An aspartate on a loop, flanked by two aromatic rings and a proline from the binder, marked one end of the site. The target was a lipocalin-like domain-containing protein from Mesoflavibacter, and the binder was an antibody Fv. All structures and effects described here were predicted by a structural model, and none was verified by experiment.

Target sequence: MYFNRLLLVLLCFTLWSCSNDDDNTTTDNNILIGKWLRSDYDNTYEHSIHFEDNDFGYTADKHTTAEGIVSTAISFDWSVSNNKITLVFDSHTIISNYSFTENGNLIINDLSTLEFIKQ

Starting design: VH: QVQLVQSGAEVKKPGASVKVSCKASGYNINFYSINWVRQATGQGLEWMGWMNLRVGITGYAQKFQGRVTMTRNTSISTAYMELSSLRSEDTAVYYCARTANPYIYSYDHAMGVWGQGTTVTVSS VL: QSVLTQPPSVSAAPGQKVTISCSGSSSNIGYFGVYWYQQLPGTAPKLLIYSNDERPSGIPDRFSGSKSGTSATLGITGLQTGDEADYYCGTSDISLNGDGVFGGGTKLTVL

The predicted pose of the binder on its target:
């Protein structure tokens, strides 16, 4: 009969507990998911980095010419821990500090000196 | 050791379809793409298209658009190429080949590792 | 026919040098890197050169590649009888949305 009230009490405790226990790594994973465009893009060239669920990601280069569009993408596996991002490519691994600017742009220090803009 | 192993020879009638398999081993399939190339007896190489095995993105040569379908089963690291509405001029050896460089999609089609080839004969 | 033009055949004696040309256009060789394959009779193609002049591991330095404008060249020095094969150049073509394209092949005979 008061099953819903018992569930509401459990939800109140779980919400209170959840607000207390989040770590930055889990929050940063959620923020990182998506497409990030490198700030040096123009009408003819874009470089982007993509973070997807299940530790998958890729970088992409897009060139636009009068003849058409040419794209190349290179995959990596990724993780974040202890304020570092790890990008595992086929031939090498990048372990880097990363940060977000006041505008929410991404910097990955050992990947690029340029900012990445969330799309 | 990096290896691509293809399914065995096929004999088909005109109007049928053929599906060739290409099982990849010895490398991380998530980092590379598979191309398909065919060669009729005494003829040159002809690019058919490519597929990334992880995400399933494809690019088909215009000549084969509408007749070719490339698929994969990632749990067994296998790519497939299906060619429909077969004609006698589709008689060829069909190769799968991995890109030399680690691209999931690219316009650099240099192929560093080749399967052994699958002979498809189309005759009435 | 083939997008890239190669001579149908070339020949030279053992120990000598041969070159194989590959002619294209600004939309292919003039835009993208060139690769070369060797195909021995009854076998799959084998990559000899990629990115115009790079050799994969295991390819001896008597095989060389170069590119100038819209043309590419495969050079083979110190010819051996085992070099008798068909040779294909390849690249991509931006006017074909990045499709792979090949030359018609060159048959090398070692006399």
């Amino acid at each position: 009969m008061y099953f819903n009230r018992l569930l509401l009490v459990l939800l109140c405790f779980t919400l209170w507990s959840c607000s207390n226990d989040d770590d930055n790594t889990t929050t940063d994973n959620n923020i990182l998911i998506g497409k990030w465009l490198r700030s040096d893009y123009d009408n003819t060239y874009e470089h982007s980095i993509h973070f997807e669920d299940n530790d998958f990601g890729y970088t992409a280069d897009k060139h636009t010419t009068a003849e058409g569009i040419v794209s190349t993408a290179i995959s990596f596996d990724w993780s974040v821990s202890n304020n570092k991002i790890t990008l595992v490519f086929d031939s090498h691994t990048i372990i880097s500090n990363y940060s977000f600017t006041e505008n929410g742009n991404l910097i990955i220090n050992d990947l690029s000196t340029l900012e990445f803009i969330k799309q | 050791q990096v290896q691509l192993v293809q399914s065995g020879a096929e004999v088909k009638k005109p109007g049928a379809s053929v599906k060739v398999s290409c099982k990849a081993s010895g490398y991380n399939i998530n980092f590379y793409s598979i191309n398909w190339v065919r060669q009729a007896t005494g003829q040159g190489l002809e690019w058919m298209g490519w597929m990334n095995l992880r995400v399933g993105i494809t690019g088909y040569a215009q000549k084969f658009q509408g007749r070719v379908t490339m698929t994969r089963n990632t749990s067994i690291s296998t790519a497939y190429m299906e060619l429909s509405s077969l004609r006698s001029e589709d008689t060829a050896v069909y190769y799968c080949a991995r890109t030399a460089n680690p691209y999931i999609y690219s316009y650099d089609h240099a192929m560093g590792v080749w399967g052994q080839g699958t002979t498809v004969t189309v005759s009435s | 026919q083939s997008v890239l033009t190669q001579p149908p055949s070339v020949s030279a004696a053992p120990g000598q040098k041969v070159t194989i040309s590959c002619s294209g256009s600004s939309s292919n060789i003039g835009y993208f890197g060139v690769y070369w394959y060797q195909q021995l009779p009854g076998t799959a193609p084998k990559l000899l050169i990629y990115s115009n002049d790079e050799r994969p591991s295991g390819i001896p330095d008597r095989f060389s590649g170069s590119k100038s404008g819209t043309s590419a060249t495969l050079g083979i020095t110190g010819l051996q009888t085992g070099d008798e094969a068909d040779y294909y150049c390849g690249t991509s073509d931006i006017s074909l949305n990045g499709d792979g394209v090949f030359g018609g092949g060159t048959k090398l005979t070692v006399l």

Numbering ran sequentially along each chain rather than by an antibody scheme, with binder residues marked VH or VL and target residues left unprefixed. The aspartate, D90, met VH F31, VH Y32 and VH P102. CDR-H3 lay along the target strand spanning V70 to S75, where VH I104 and VH Y105 made backbone hydrogen bonds with A73. CDR-H2 reached F56 and D77, and the light chain gathered around V70. Each design was made from the best one so far, the reference, and compared with it.

With VH Y32N applied, the hold on the target was predicted to weaken greatly. The CDR-H1 tyrosine had rested against D90 and hydrogen-bonded to it, whereas the variant could not be placed reliably. Asparagine can also donate a hydrogen bond, but it probably lacked the reach and the broad surface of the ring.

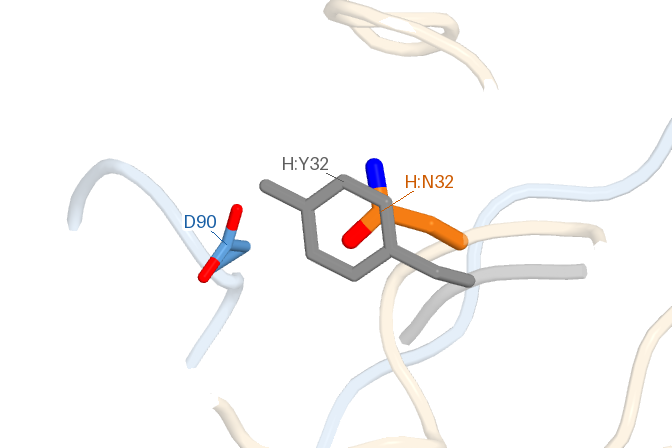
VH Y32N is shown near target D90, with the old side chain gray, the new one orange and the target blue. In every panel, a dashed line is a polar contact in that particular model; a bond that most other predictions lack is treated as absent in the text.

The short version for VH I104M with VH S106Q: predicted binding was worse. The isoleucine had touched Y58, A73 and S75, and the serine had sat against T72. No dependable arrangement emerged for the variant. Two long, flexible side chains may have fitted poorly along the strand, but their effects could not be separated.

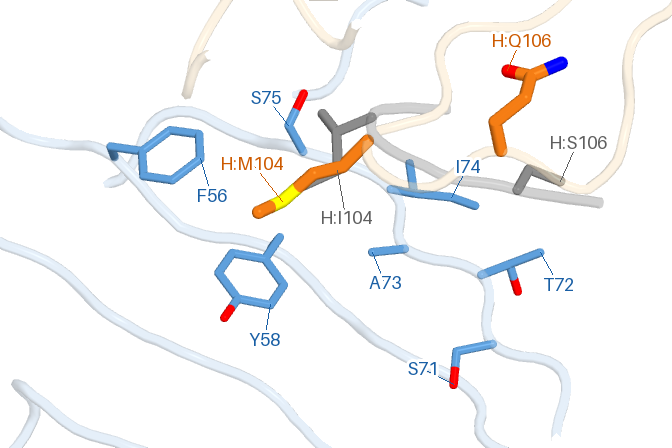
VH I104M and VH S106Q are shown with target F56, Y58 and S71 through S75.

VH R54Y together with VH Y105F weakened modelled binding. In the reference, the CDR-H2 arginine leaned on F56 and formed a salt bridge with D77, while VH Y105 lay over S71, T72 and A73. The new contacts were uncertain. Losing the positive charge seemed a likelier cause than losing a hydroxyl, although this pair alone could not settle it.

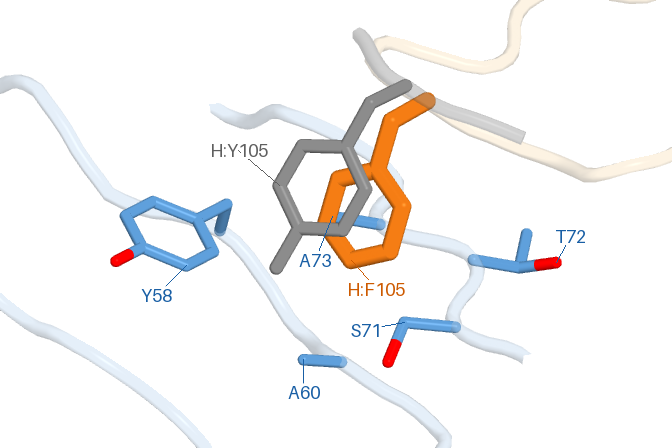
VH Y105F, laid onto the reference pose, is shown with target Y58, A60 and S71 through A73.

VH Y32P plus VH S106D, set against the reference, left the reference far ahead in predicted binding. The original residues had met D90 and T72 respectively, and the variant had no trustworthy placement. Proline could not supply the tyrosine's hydrogen bond and might have distorted CDR-H1, while aspartate brought a charge close to the strand. Either could have been costly.

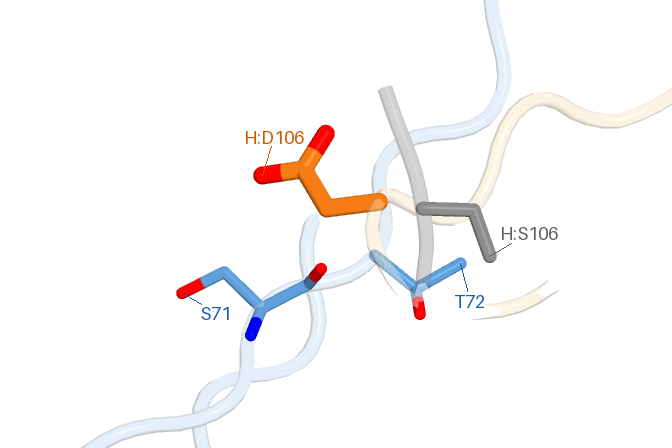
VH S106D, overlaid on the reference pose, is shown beside target S71 and T72.

For the design carrying VH Y32H and VH R54V, computed affinity was lower than for the reference. The replacements altered the partners of both D90 and D77, and the resulting complex was poorly defined. Histidine kept a ring and a possible donor on a shorter frame, but valine offered no charge for a salt bridge. Neither could be blamed alone.

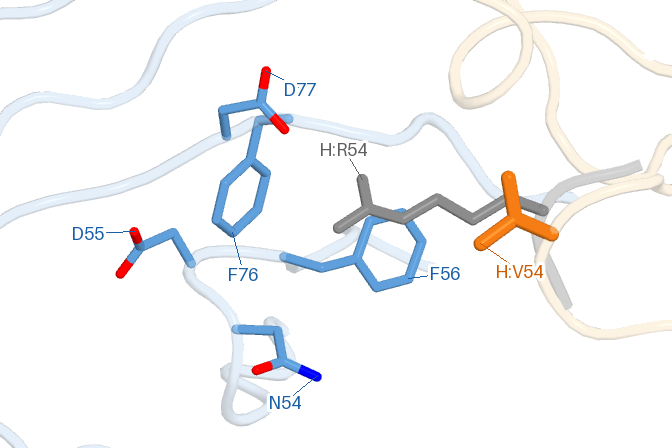
VH R54V is shown with target N54, D55, F56, F76 and D77.

The binder was next modified through VH R54L alone, and its expected affinity fell sharply. Leucine could in principle have covered F56 as the arginine's stem did, but it could not pair with D77. Its actual contacts stayed unresolved, so the need for the salt bridge was an inference.

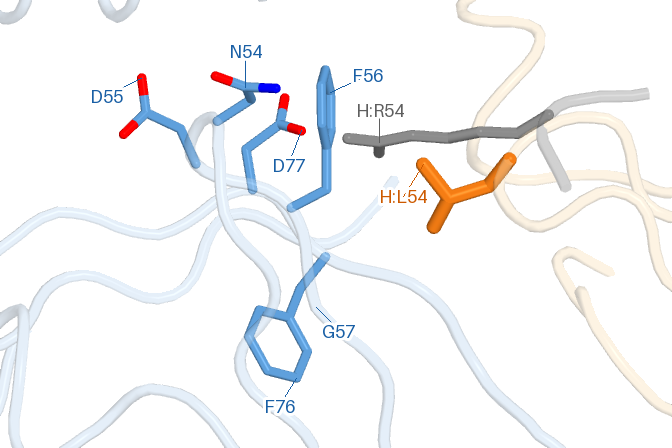
VH R54L is shown among target N54 through G57, F76 and D77.

When VH Y32K was applied, binding was expected to weaken. Lysine might have exchanged the tyrosine's hydrogen bond for a salt bridge with D90, but the model gave no firm geometry to support that. A flexible positive charge was apparently no substitute for a rigid ring carrying a donor, though it cost less than asparagine had.

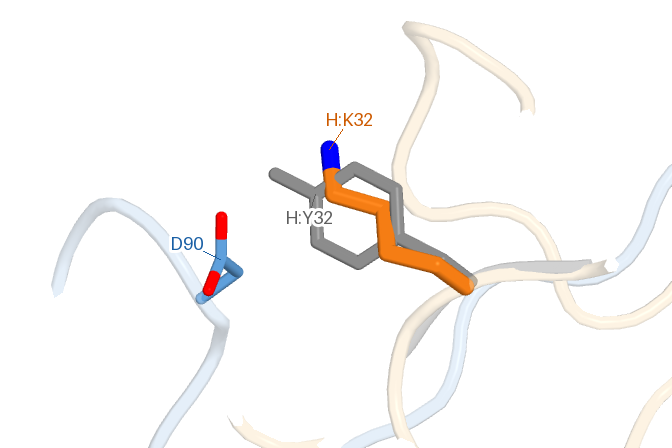
VH Y32K, laid onto the reference pose, is shown next to target D90.

In short, VH R54M gave much worse predicted binding. Methionine is long and unbranched, like the part of arginine that could lie against F56, but it offers D77 no charge. The variant found no convincing position on the target, and the result suggested that length and flexibility were insufficient here.

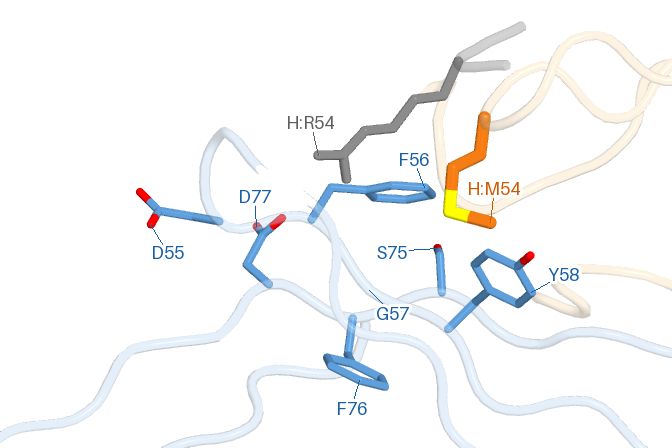
VH R54M, overlaid on the reference pose, is shown with target D55 through Y58 and S75 through D77.

VH S106R greatly weakened computed binding. The small serine had fitted against T72, and where the arginine went could not be established. Crowding beside the paired backbones was a plausible cause. That reading also fitted the designs with glutamine and aspartate here, although each had carried a second replacement.

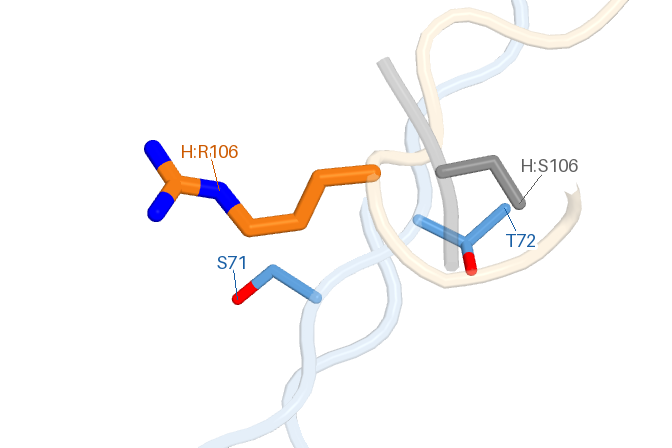
VH S106R, laid onto the reference pose, is shown near target S71 and T72.

Between VH R54I and the reference, the predicted binding advantage went to the reference by a wide margin. No reliable contacts replaced those with F56 and D77. Isoleucine, leucine and methionine thus all pointed to the value of the charge. The contacts did not explain why the paired designs with tyrosine or valine here had lost less.

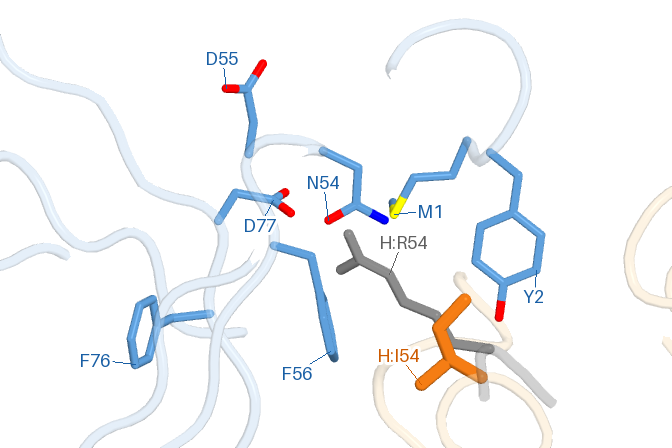
VH R54I is shown with target residues including N54, D55, F56, F76 and D77.

For VH Y32E, modelled affinity was far lower than for the reference. The ring that had bonded to D90 gave way to a carboxylate, and the complex became uncertain. Repulsion between the two acids was a reasonable inference, consistent with the milder loss from lysine.

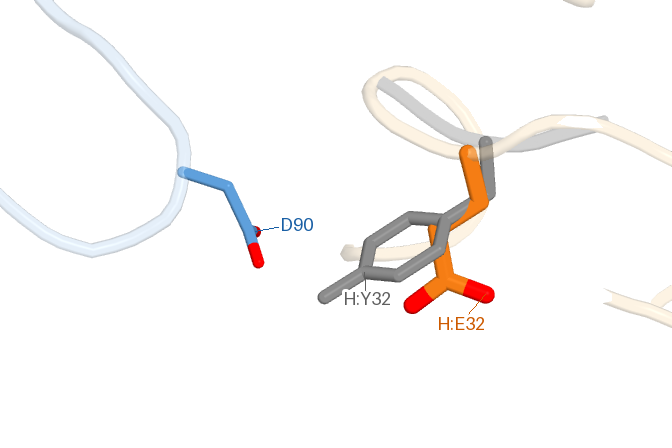
VH Y32E is shown beside target D90.

The change in the next design was VH P102S, and predicted affinity fell. The proline had touched D90 from CDR-H3, while the serine could not be located with confidence. Because proline restricts the backbone, its removal may have loosened the loop just ahead of the stretch that paired with the target.

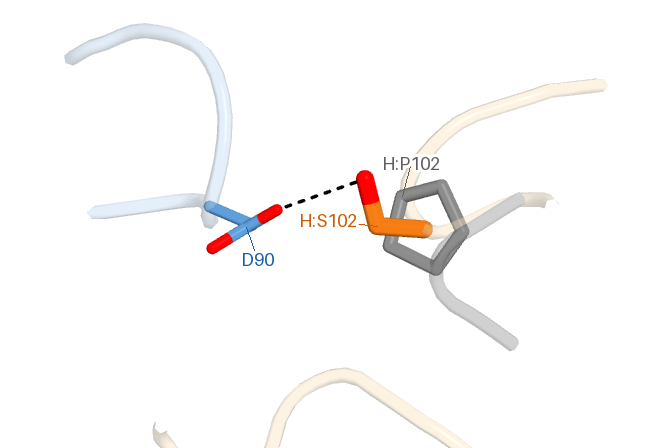
VH P102S is shown with target D90.

Once VL F32R was applied, the grip on the target was predicted to weaken. The CDR-L1 phenylalanine had been part of a nonpolar cluster around V70. The variant's binding mode was unclear, but a charged, strongly hydrated side chain was probably a poor partner for valine.

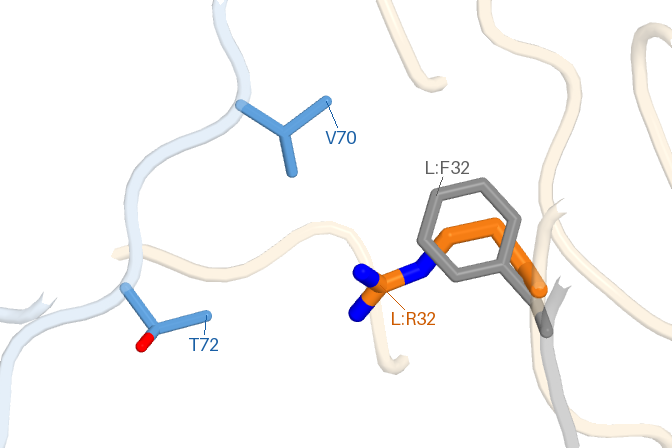
VL F32R is shown near target V70 and T72.

The short version for VH I104L: much better predicted binding. Leucine kept the contacts with Y58, A73 and S75 and the backbone hydrogen bond with A73, and it also reached F56. The two residues are isomers, so the difference lay in shape. Moving the branch one carbon away from the backbone seemed to let the side chain settle against both aromatic rings. The earlier design with unbranched methionine was no clean comparison, since it had also carried VH S106Q. VH I104L was carried forward in the new reference.

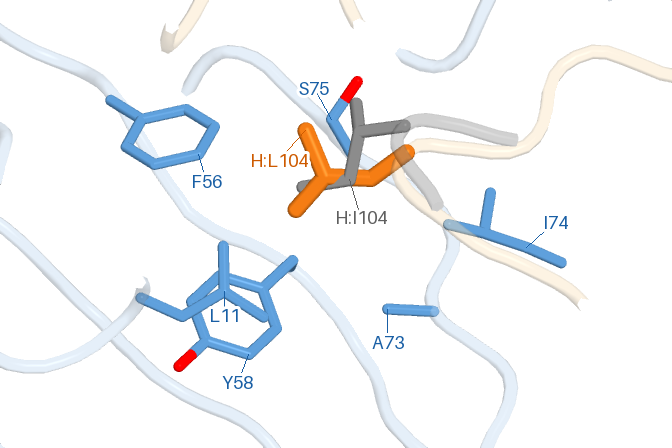
VH I104L, with the old binder laid onto the new pose, is shown with target residues including F56, Y58 and A73 through S75.

VH Y105F combined with VL Y31L improved modelled binding over that reference. The phenylalanine retained the backbone hydrogen bond with A73 and the contact with S71, but no longer lay closely against T72 and A73. VL Y31 had hydrogen-bonded to T65 and touched both T65 and V70, whereas the leucine rested against E67. Elsewhere, VH L104 gained a contact with I74, and VH F31 lost one with F76.

Both replacements removed a hydroxyl, and a small shift may have seated VH L104 better, but the contacts did not clearly explain the gain. Neither replacement could take the credit alone, as VH Y105F had otherwise appeared only alongside VH R54Y. Both were kept.

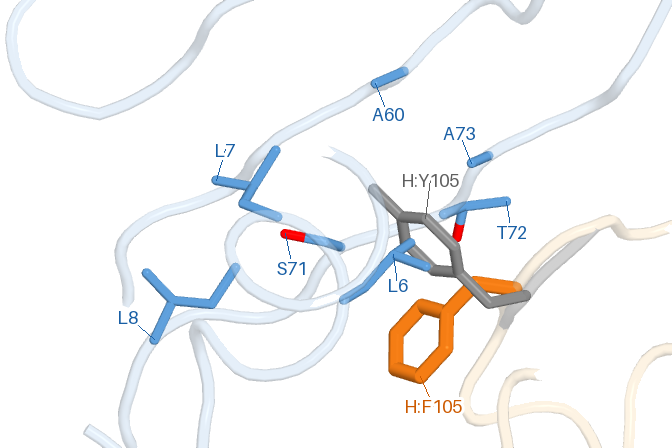
VH Y105F is shown with target residues including A60, S71, T72 and A73.

The best design overall carried VH I104L, VH Y105F and VL Y31L. It was predicted to bind far better than the start, with moderate confidence in its modelled interface.

Final design: VH: QVQLVQSGAEVKKPGASVKVSCKASGYNINFYSINWVRQATGQGLEWMGWMNLRVGITGYAQKFQGRVTMTRNTSISTAYMELSSLRSEDTAVYYCARTANPYLFSYDHAMGVWGQGTTVTVSS VL: QSVLTQPPSVSAAPGQKVTISCSGSSSNIGLFGVYWYQQLPGTAPKLLIYSNDERPSGIPDRFSGSKSGTSATLGITGLQTGDEADYYCGTSDISLNGDGVFGGGTKLTVL

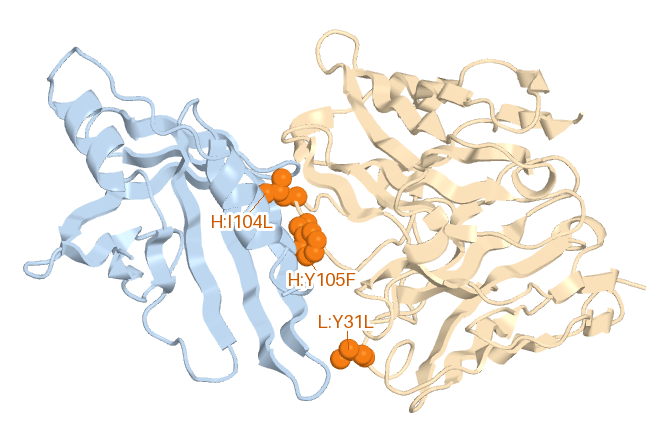
The whole final complex is shown with the target pale blue, the binder pale orange and the side chains that differ from the start as orange spheres.

Taken together, the predictions favored a CDR-H3 that paired its backbone with A73 through VH positions 104 and 105, with leucine at VH 104 reaching F56 and Y58. Phenylalanine at VH 105 and leucine at VL 31 were favored as a pair. The target's aspartates were best served by tyrosine at VH 32, offering D90 a ring and a hydrogen bond, and by arginine at VH 54, offering D77 a positive charge. Proline at VH 102, a small serine at VH 106 and phenylalanine at VL 32 against V70 were preferred to the alternatives tried. The predictions argued against uncharged side chains at VH 54, short or charged ones at VH 32, a bulky charged residue at VH 106, and arginine beside V70.